Sequence changes in a nanobody directed at a MarR-family transcriptional regulator

The target is a transcriptional regulator of the MarR family, a group of bacterial and archaeal proteins that bind DNA; the sequence used may be a single domain of it. The binder is a nanobody of 116 residues. Both chains are numbered sequentially from their first residue, so the nanobody positions do not follow an antibody numbering scheme.

Target sequence: MAACACSSIRKAARAVTELYDGILKPSGLRVTQFALLHVLASAGSTTITRLGQILVIDRTTMTRNLKPLVNQGLITIEAGQDQRTRVVTLTPSGREALAKALPLWEKAQTRVVEGLGRQRWSTLLADLSAVMALARLE

Starting nanobody sequence: EVQLVESGGGQVETGGSLRLSCQASGSISSYPFLAWFRQRPGKEREFVATIDTRNNDPTYGSSVKGRFTISRDNAKSTVYLQMNSLKPEDTAVYYCYALKLFQYSWGQGTQVTVSS

Predicted starting complex, target first:
Amino acid sequence: MAACACSSIRKAARAVTELYDGILKPSGLRVTQFALLHVLASAGSTTITRLGQILVIDRTTMTRNLKPLVNQGLITIEAGQDQRTRVVTLTPSGREALAKALPLWEKAQTRVVEGLGRQRWSTLLADLSAVMALARLE
Amino acid sequence: EVQLVESGGGQVETGGSLRLSCQASGSISSYPFLAWFRQRPGKEREFVATIDTRNNDPTYGSSVKGRFTISRDNAKSTVYLQMNSLKPEDTAVYYCYALKLFQYSWGQGTQVTVSS
């Protein structure tokens, strides 16, 4: 039963993304925007490059995703010591937006975790981590 | 995973004050996003206050700004919510929350009832 690993994972990611976006809709955030705010709240100010590495998003897509957040005042982007480096910082409004979205995000999280079952969810997380580690070997 | 236990809830008259405590089973300094949420009767859980443990910057929901103060004591692994000028609309179960990079924990909640 050899299924394409890439296709299988991409289909699951798309389906889960659509579920989360639907549940998050009252917050005005898509799950990718929520993830950006979440990483900034957890890791603090960081570069666009580092953010892209954490979220596995290319630079062009990252820039496109960041622009609405800047326009809404949820993040700021400033030049770093190197004029070519851009540092992203979460604003107080961004922290509030994240906080308001957290109960909605947890609703989505609960649906997936309870729907799959806690044991299977733990196994899936471990397997996904293993897959990512394998993909990074040379 | 950090375990969180809230205390300090109870009944208080309009205009009164309460201080909520949230005791953590481990270090709260490893959780840069600490928060209080509440669930009012018949409503969804809503944001009350958050504090960034790295720079001690608080952020408040608009309905509580100026009346509530979030703080923490790392040595005691405790997060506080000082609630002043309480209103009947503040009646809710209050929940402590800790978050780091997609890992989170909720307390079981403590009831606050504000009477007229």

No binding was measured: the structures and the effects described here are alike the output of computation.

The site on the target is mostly helical. One stretch runs from Ala35 to Ala43 and ends at the loop residue Gly44, a second runs from Pro92 to Gln109, and Ile54 and Leu55 lie nearby. Small and nonpolar residues such as Ala41, Leu98, Ala99 and Leu102 share this surface with charged ones, notably Arg95, Glu96, Lys100, Glu106 and Lys107.

In the starting model, Phe33 in CDR1 of the nanobody packs against target Leu98, Ala99 and Leu102. In CDR2, Thr50, Ile51 and Asp52 all engage target Arg95, Asp52 through a salt bridge, while the side chain of Arg54 hydrogen-bonds to the backbone of target Ala41, Ser42 and Ala43. In CDR3, Leu99 and Phe102 reach target His38, and Tyr104 lies against target Trp105 and Glu106. Framework residues Phe37, Glu44, Arg45, Phe47 and Trp106 complete the contact. In each step below, a change is made to the parent sequence, meaning the best design so far, and replaces it only if the prediction improves.

The first step is T50V, in CDR2. With T50V applied, binding to the target is presumably maintained at about the level of the parent sequence, which stays as it was. Thr50 hydrogen-bonds to target Arg95; Val50 cannot do so through its side chain and makes only marginal contact with that residue. Elsewhere in CDR2, Asp57 of the nanobody now forms a salt bridge with Arg95, which may compensate for the lost hydrogen bond.

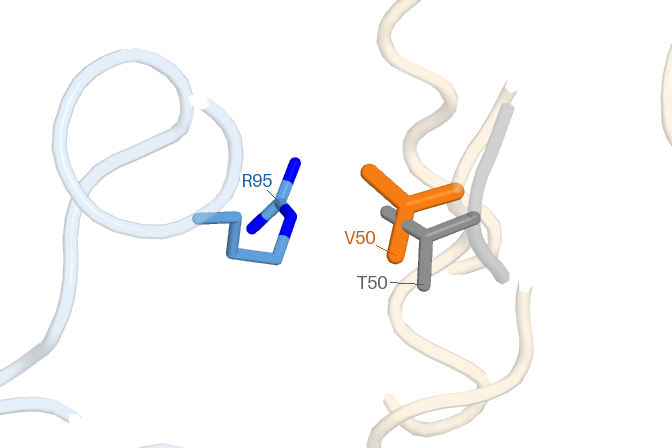
Close-up of T50V with target residue Arg95, showing the old side chain in gray, the new one in orange and the target residue in blue. Only one of the repeated predictions is pictured each time, with dashes for its possible hydrogen bonds; only those that persist from model to model count as bonds in the text.

The next step is T50K, at the same position. Introduced into the parent sequence, T50K is predicted to produce a large loss in binding to the target, and it is not kept. The hydrogen bond from Thr50 to target Arg95 is replaced by a lysine whose placement the model cannot settle. A likely reason is charge: lysine brings a second positive group towards an arginine, whereas the uncharged threonine and valine do not.

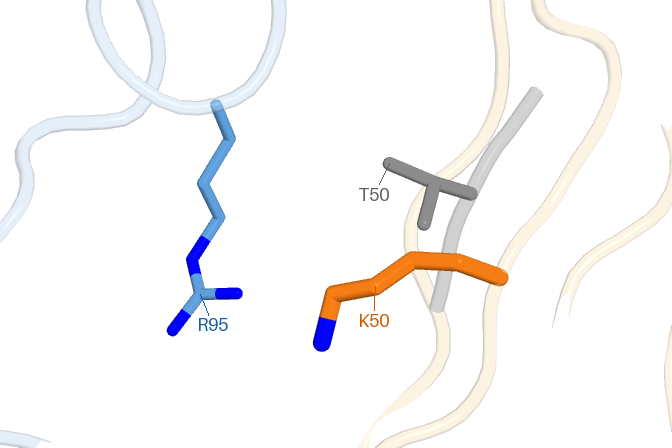
Close-up of T50K with target residue Arg95.

The third step moves to CDR3 with L101E. Following L101E, the target is expected to be bound worse than by the parent sequence, which is retained. The backbone of residue 101 hydrogen-bonds to target Ser42 both before and after the change, so that bond does not account for the result. Away from the changed position, Thr59 of the nanobody loses its packing on target Glu96. The introduced negative charge may be poorly suited to a neighbourhood that includes the nonpolar target residue Val39.

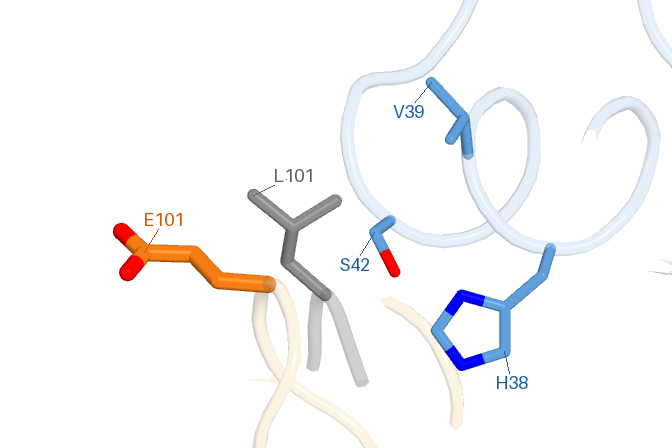
Close-up of L101E with target residues His38, Val39 and Ser42.

The fourth step is I51N, in CDR2. Under I51N, predicted binding to the target is far worse, and the change is dropped. Ile51 uses its backbone to hydrogen-bond to target Arg95; Asn51 has no reliably predicted position from which to do the same. Asparagine is polar where isoleucine is nonpolar, but the contacts do not show why this exchange should cost so much.

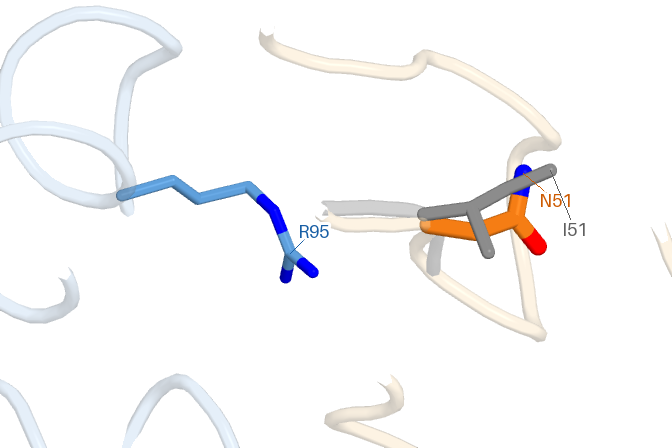
Close-up of I51N with target residue Arg95.

The fifth step is I51P. With I51P applied, binding to the target is presumably reduced, and the parent sequence again stands. The backbone hydrogen bond to target Arg95 disappears, leaving Pro51 with little more than a glancing contact. The neighbouring Asp52 also loses its packing and salt bridge with Arg95, and Phe47 no longer packs on target Lys100. Proline restricts the backbone and its capacity for hydrogen bonding, which plausibly disturbs a position that engages the target through its backbone.

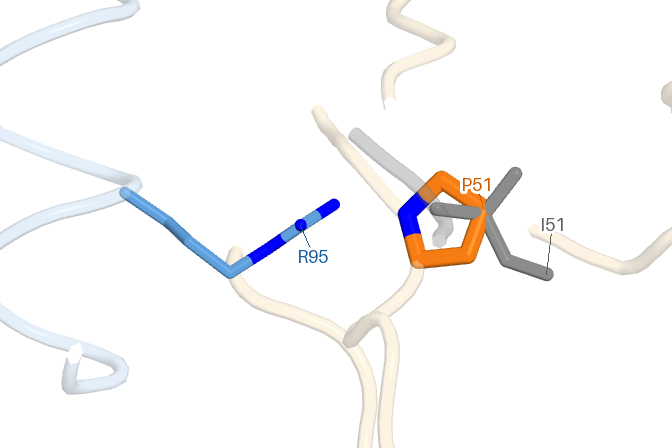
Close-up of I51P with target residue Arg95.

The sixth step is D52W. Introduced into the parent sequence, D52W is predicted to produce a loss in binding to the target, and it is not carried forward. Asp52 forms a salt bridge with target Arg95; Trp52 packs on Arg95 and Gly44 instead. Asp57 takes up a salt bridge with the same arginine, and Thr59 gains packing on target Pro92, but Phe33 loses its contacts with target Ala99 and Leu102. Since the charge pairing is taken over by Asp57, the displaced Phe33 packing is the more plausible source of the loss.

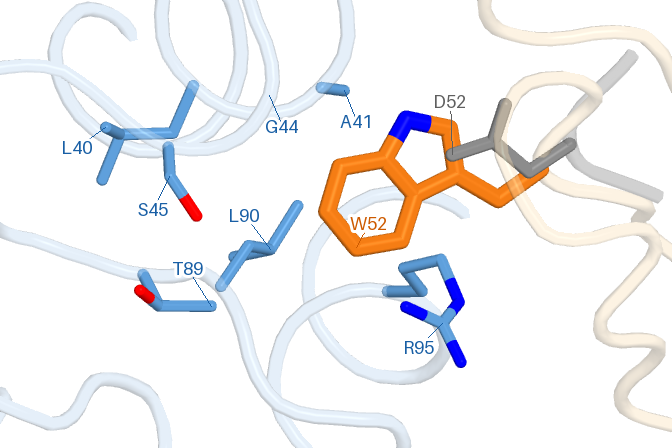
Close-up of D52W with target residues Leu40, Ala41, Gly44, Ser45, Thr89, Leu90 and Arg95.

The seventh step is Y104G, near the end of CDR3. Following Y104G, the target is expected to be bound better than by the parent sequence, and the change is carried forward. Tyr104 packs on target Trp105 and Glu106; Gly104, with no side chain, has no lasting contact with the target. The backbone hydrogen bond from Leu101 to target Ser42 is lost as well. The contacts therefore do not explain the gain: the model favors removing the tyrosine, but gives no clear reason.

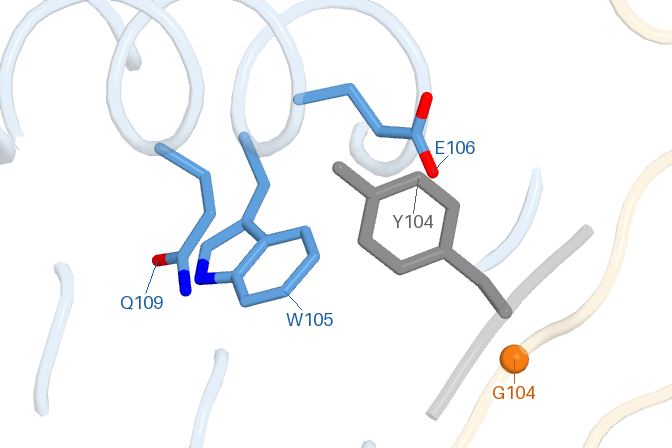
Close-up of Y104G with target residues Trp105, Glu106 and Gln109.

The eighth step is F33M, in CDR1, on the parent sequence that now contains Gly104. Under F33M, predicted binding to the target is essentially unaffected, and Phe33 is retained. In this parent, Phe33 packs on target Ala41, Arg95, Leu98, Ala99 and Leu102, whereas Met33 keeps only Ala99 and Leu102. Both side chains are nonpolar, which may be why the narrower contact carries no clear penalty.

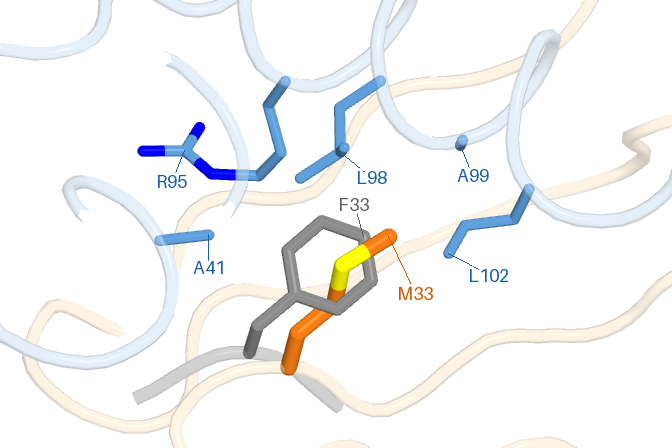
Close-up of F33M, in the parent carrying Y104G, with target residues Ala41, Arg95, Leu98, Ala99 and Leu102.

The ninth step is L99M, in CDR3. With L99M applied, binding to the target is presumably enhanced, and Met99 joins Gly104 in the parent sequence. Leu99 packs on target His38, and so does Met99, so the listed contacts do not distinguish the two. Methionine is also nonpolar but longer and more flexible, and it may fit this surface more easily.

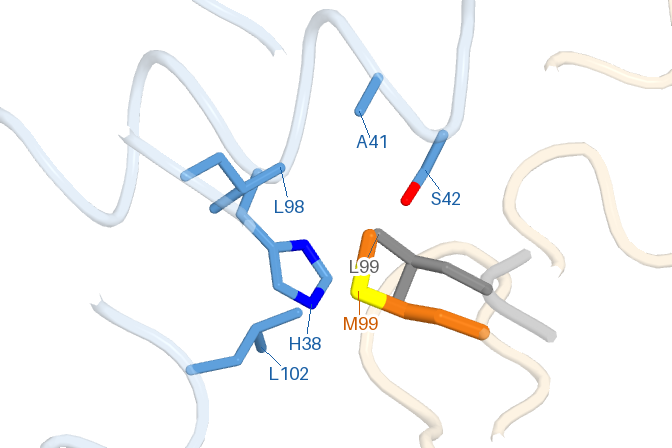
Close-up of L99M with target residues His38, Ala41, Ser42, Leu98 and Leu102.

The tenth step repeats F33M, now with Met99 also present. Introduced into this parent sequence, F33M is predicted to produce a gain in binding to the target, and it is carried forward. Phe33 packs on target Arg95, Leu98, Ala99 and Leu102; Met33 touches only Leu102, and lightly. Asp52 loses its salt bridge with Arg95, and Leu101 its packing on target Ile54. In CDR3, however, Tyr97 gains a hydrogen bond to target Glu106, while Phe102 gains packing on target Ala35 and a backbone hydrogen bond to target His38. The benefit may thus come from the better-engaged CDR3 rather than from residue 33 itself.

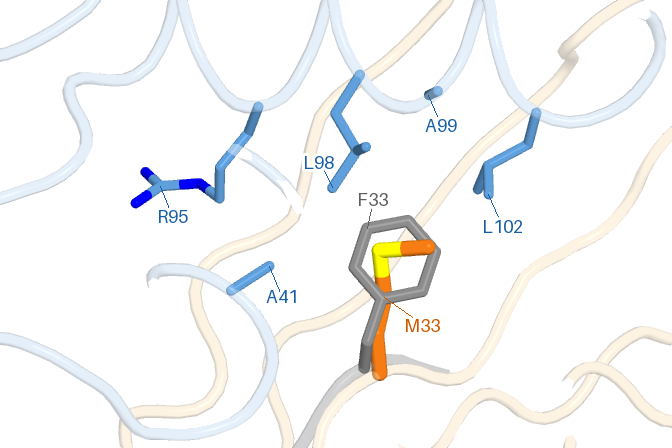
Close-up of F33M, in the parent carrying Y104G and L99M, with target residues Ala41, Arg95, Leu98, Ala99 and Leu102.

The eleventh step is M33L. Following M33L, the target is expected to be bound about as well as by the parent sequence, and Met33 stays. Both residues make the same slight contact with target Leu102. They are nonpolar and of comparable size, which fits the small difference between them.

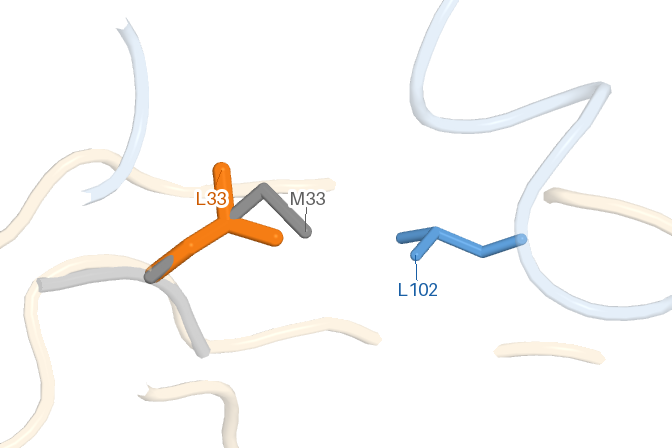
Close-up of M33L with target residue Leu102.

The twelfth step is M33W. Under M33W, predicted binding to the target is worse, and Met33 is kept. Trp33 packs on target Ala99 and Leu102, more than Met33 manages, and Arg54 gains a side-chain hydrogen bond to the backbone of target Ala43. Phe102, however, loses its packing on target Trp105. The bulk of tryptophan may be accommodated only at the expense of CDR3.

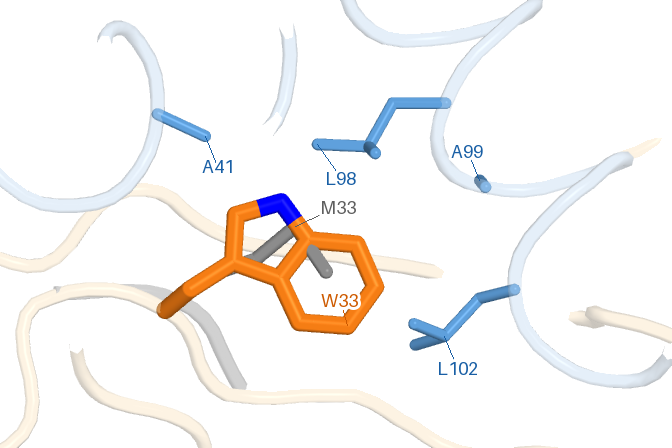
Close-up of M33W with target residues Ala41, Leu98, Ala99 and Leu102.

The thirteenth step is F102Y, in CDR3. With F102Y applied, binding to the target is presumably reduced, and the parent sequence is unchanged. Phe102 packs on target Ala35, His38, Val39 and Trp105 and hydrogen-bonds to His38 through its backbone; Tyr102 keeps only the packing on His38. Met33 gains packing on target Ala99 and Leu102, and Thr50 on Arg95, without making up the difference. Tyrosine retains the aromatic ring but adds a polar hydroxyl, which probably sits poorly in this largely nonpolar pocket.

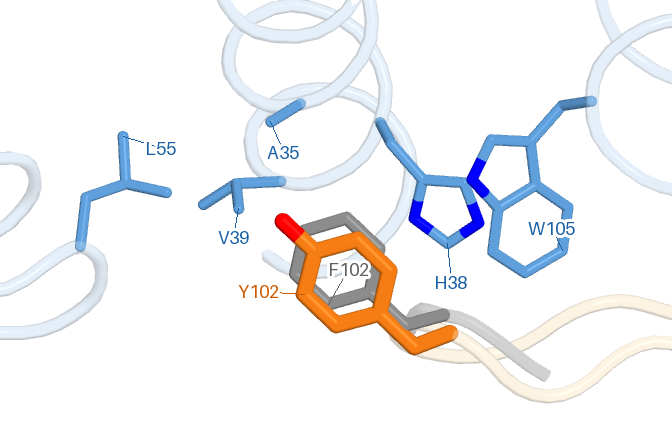
Close-up of F102Y with target residues Ala35, His38, Val39, Leu55 and Trp105.

The fourteenth step is F102T. Introduced into the parent sequence, F102T is predicted to produce a large loss in binding to the target, and Phe102 remains. Thr102 keeps none of the contacts made by the phenylalanine. Asp52 regains its salt bridge with target Arg95 and Met99 packs on target Leu98, but Arg54 loses its hydrogen bond to the backbone of Ser42, Tyr97 its bond to Glu106, and Leu101 its packing on Val39. Threonine is probably too small and too polar to fill the space left by the ring.

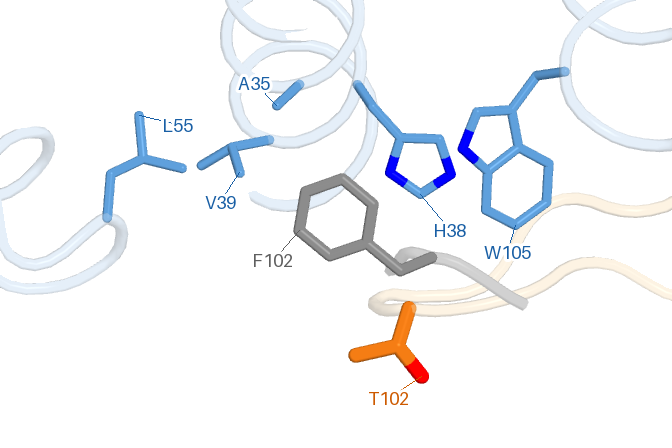
Close-up of F102T with target residues Ala35, His38, Val39, Leu55 and Trp105.

The fifteenth step is D57F, in CDR2. Following D57F, the target is expected to be bound about as well as by the parent sequence, and Asp57 is retained. Asp57 has only slight contact with target Arg95, whereas Phe57 packs on target Pro92. Asp52 recovers its salt bridge with Arg95, but Arg54 now lies close to that residue, with like charges facing each other. These opposing effects may roughly cancel.

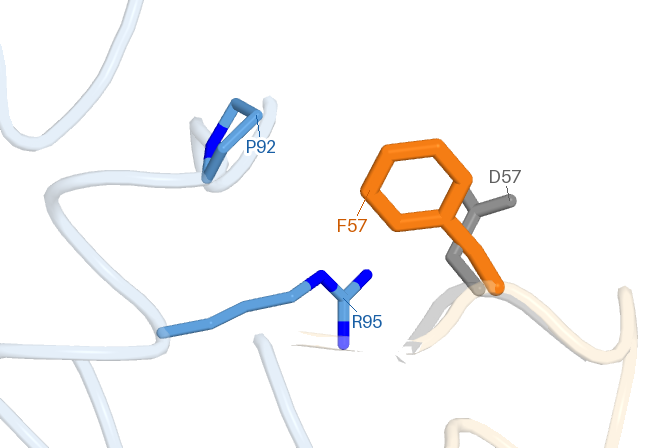
Close-up of D57F with target residues Pro92 and Arg95.

The best design overall is therefore the starting nanobody with Y104G, L99M and F33M, and it is predicted to bind far better than the start.

Final nanobody sequence: EVQLVESGGGQVETGGSLRLSCQASGSISSYPMLAWFRQRPGKEREFVATIDTRNNDPTYGSSVKGRFTISRDNAKSTVYLQMNSLKPEDTAVYYCYAMKLFQGSWGQGTQVTVSS

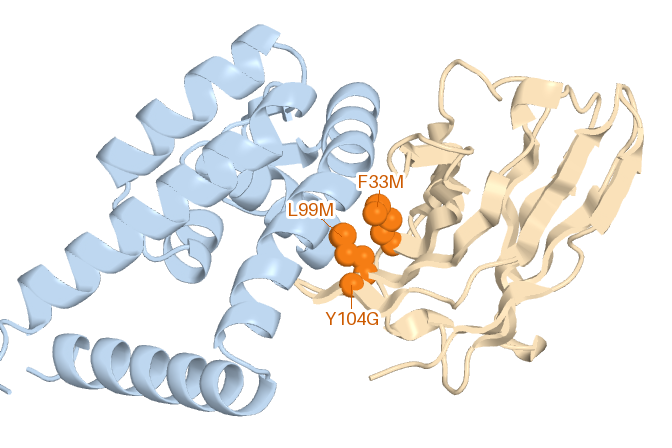
The whole final complex, with the target in pale blue, the nanobody in pale orange and the side chains that differ from the start as orange spheres.

In the final model, CDR3 carries much of the interface, and the predictions favor protecting it. Position 102 calls for phenylalanine, which is large, aromatic and nonpolar: a hydroxyl on the ring is predicted to cost binding, and a small polar residue to cost far more. Position 99 favors methionine over leucine, and position 101 favors leucine over glutamate, each on the evidence of one comparison. At position 104, glycine is preferred to tyrosine, a reminder that a visible contact is not necessarily a useful one.

Position 33 favors a moderately sized nonpolar residue. Methionine and leucine are predicted to be equivalent in the later parent sequence and tryptophan worse, while the advantage of methionine over phenylalanine appears only once Met99 is present.

Around target Arg95, the predictions advise against lysine at position 50, although threonine and valine serve about equally well. They also favor isoleucine at 51 over asparagine or proline, and aspartate at 52 over tryptophan. These CDR2 comparisons predate the three retained changes, and the final model no longer relies on the Asp52 salt bridge, so they apply less surely to the final design. Position 57 appears tolerant, accepting either aspartate or phenylalanine.

Other positions were never varied, and their roles are inferred from contacts alone. Phe37 and Phe47 offer aromatic packing around target Ala99, Arg54 hydrogen-bonds to the backbone of Ala41 and Ser42, and Tyr97 combines packing on Leu102 with a hydrogen bond to Glu106. Keeping them is a cautious choice. Overall, the predictions favor a nonpolar CDR3 set against the target's helices, without added positive charge near Arg95 or excess bulk at position 33.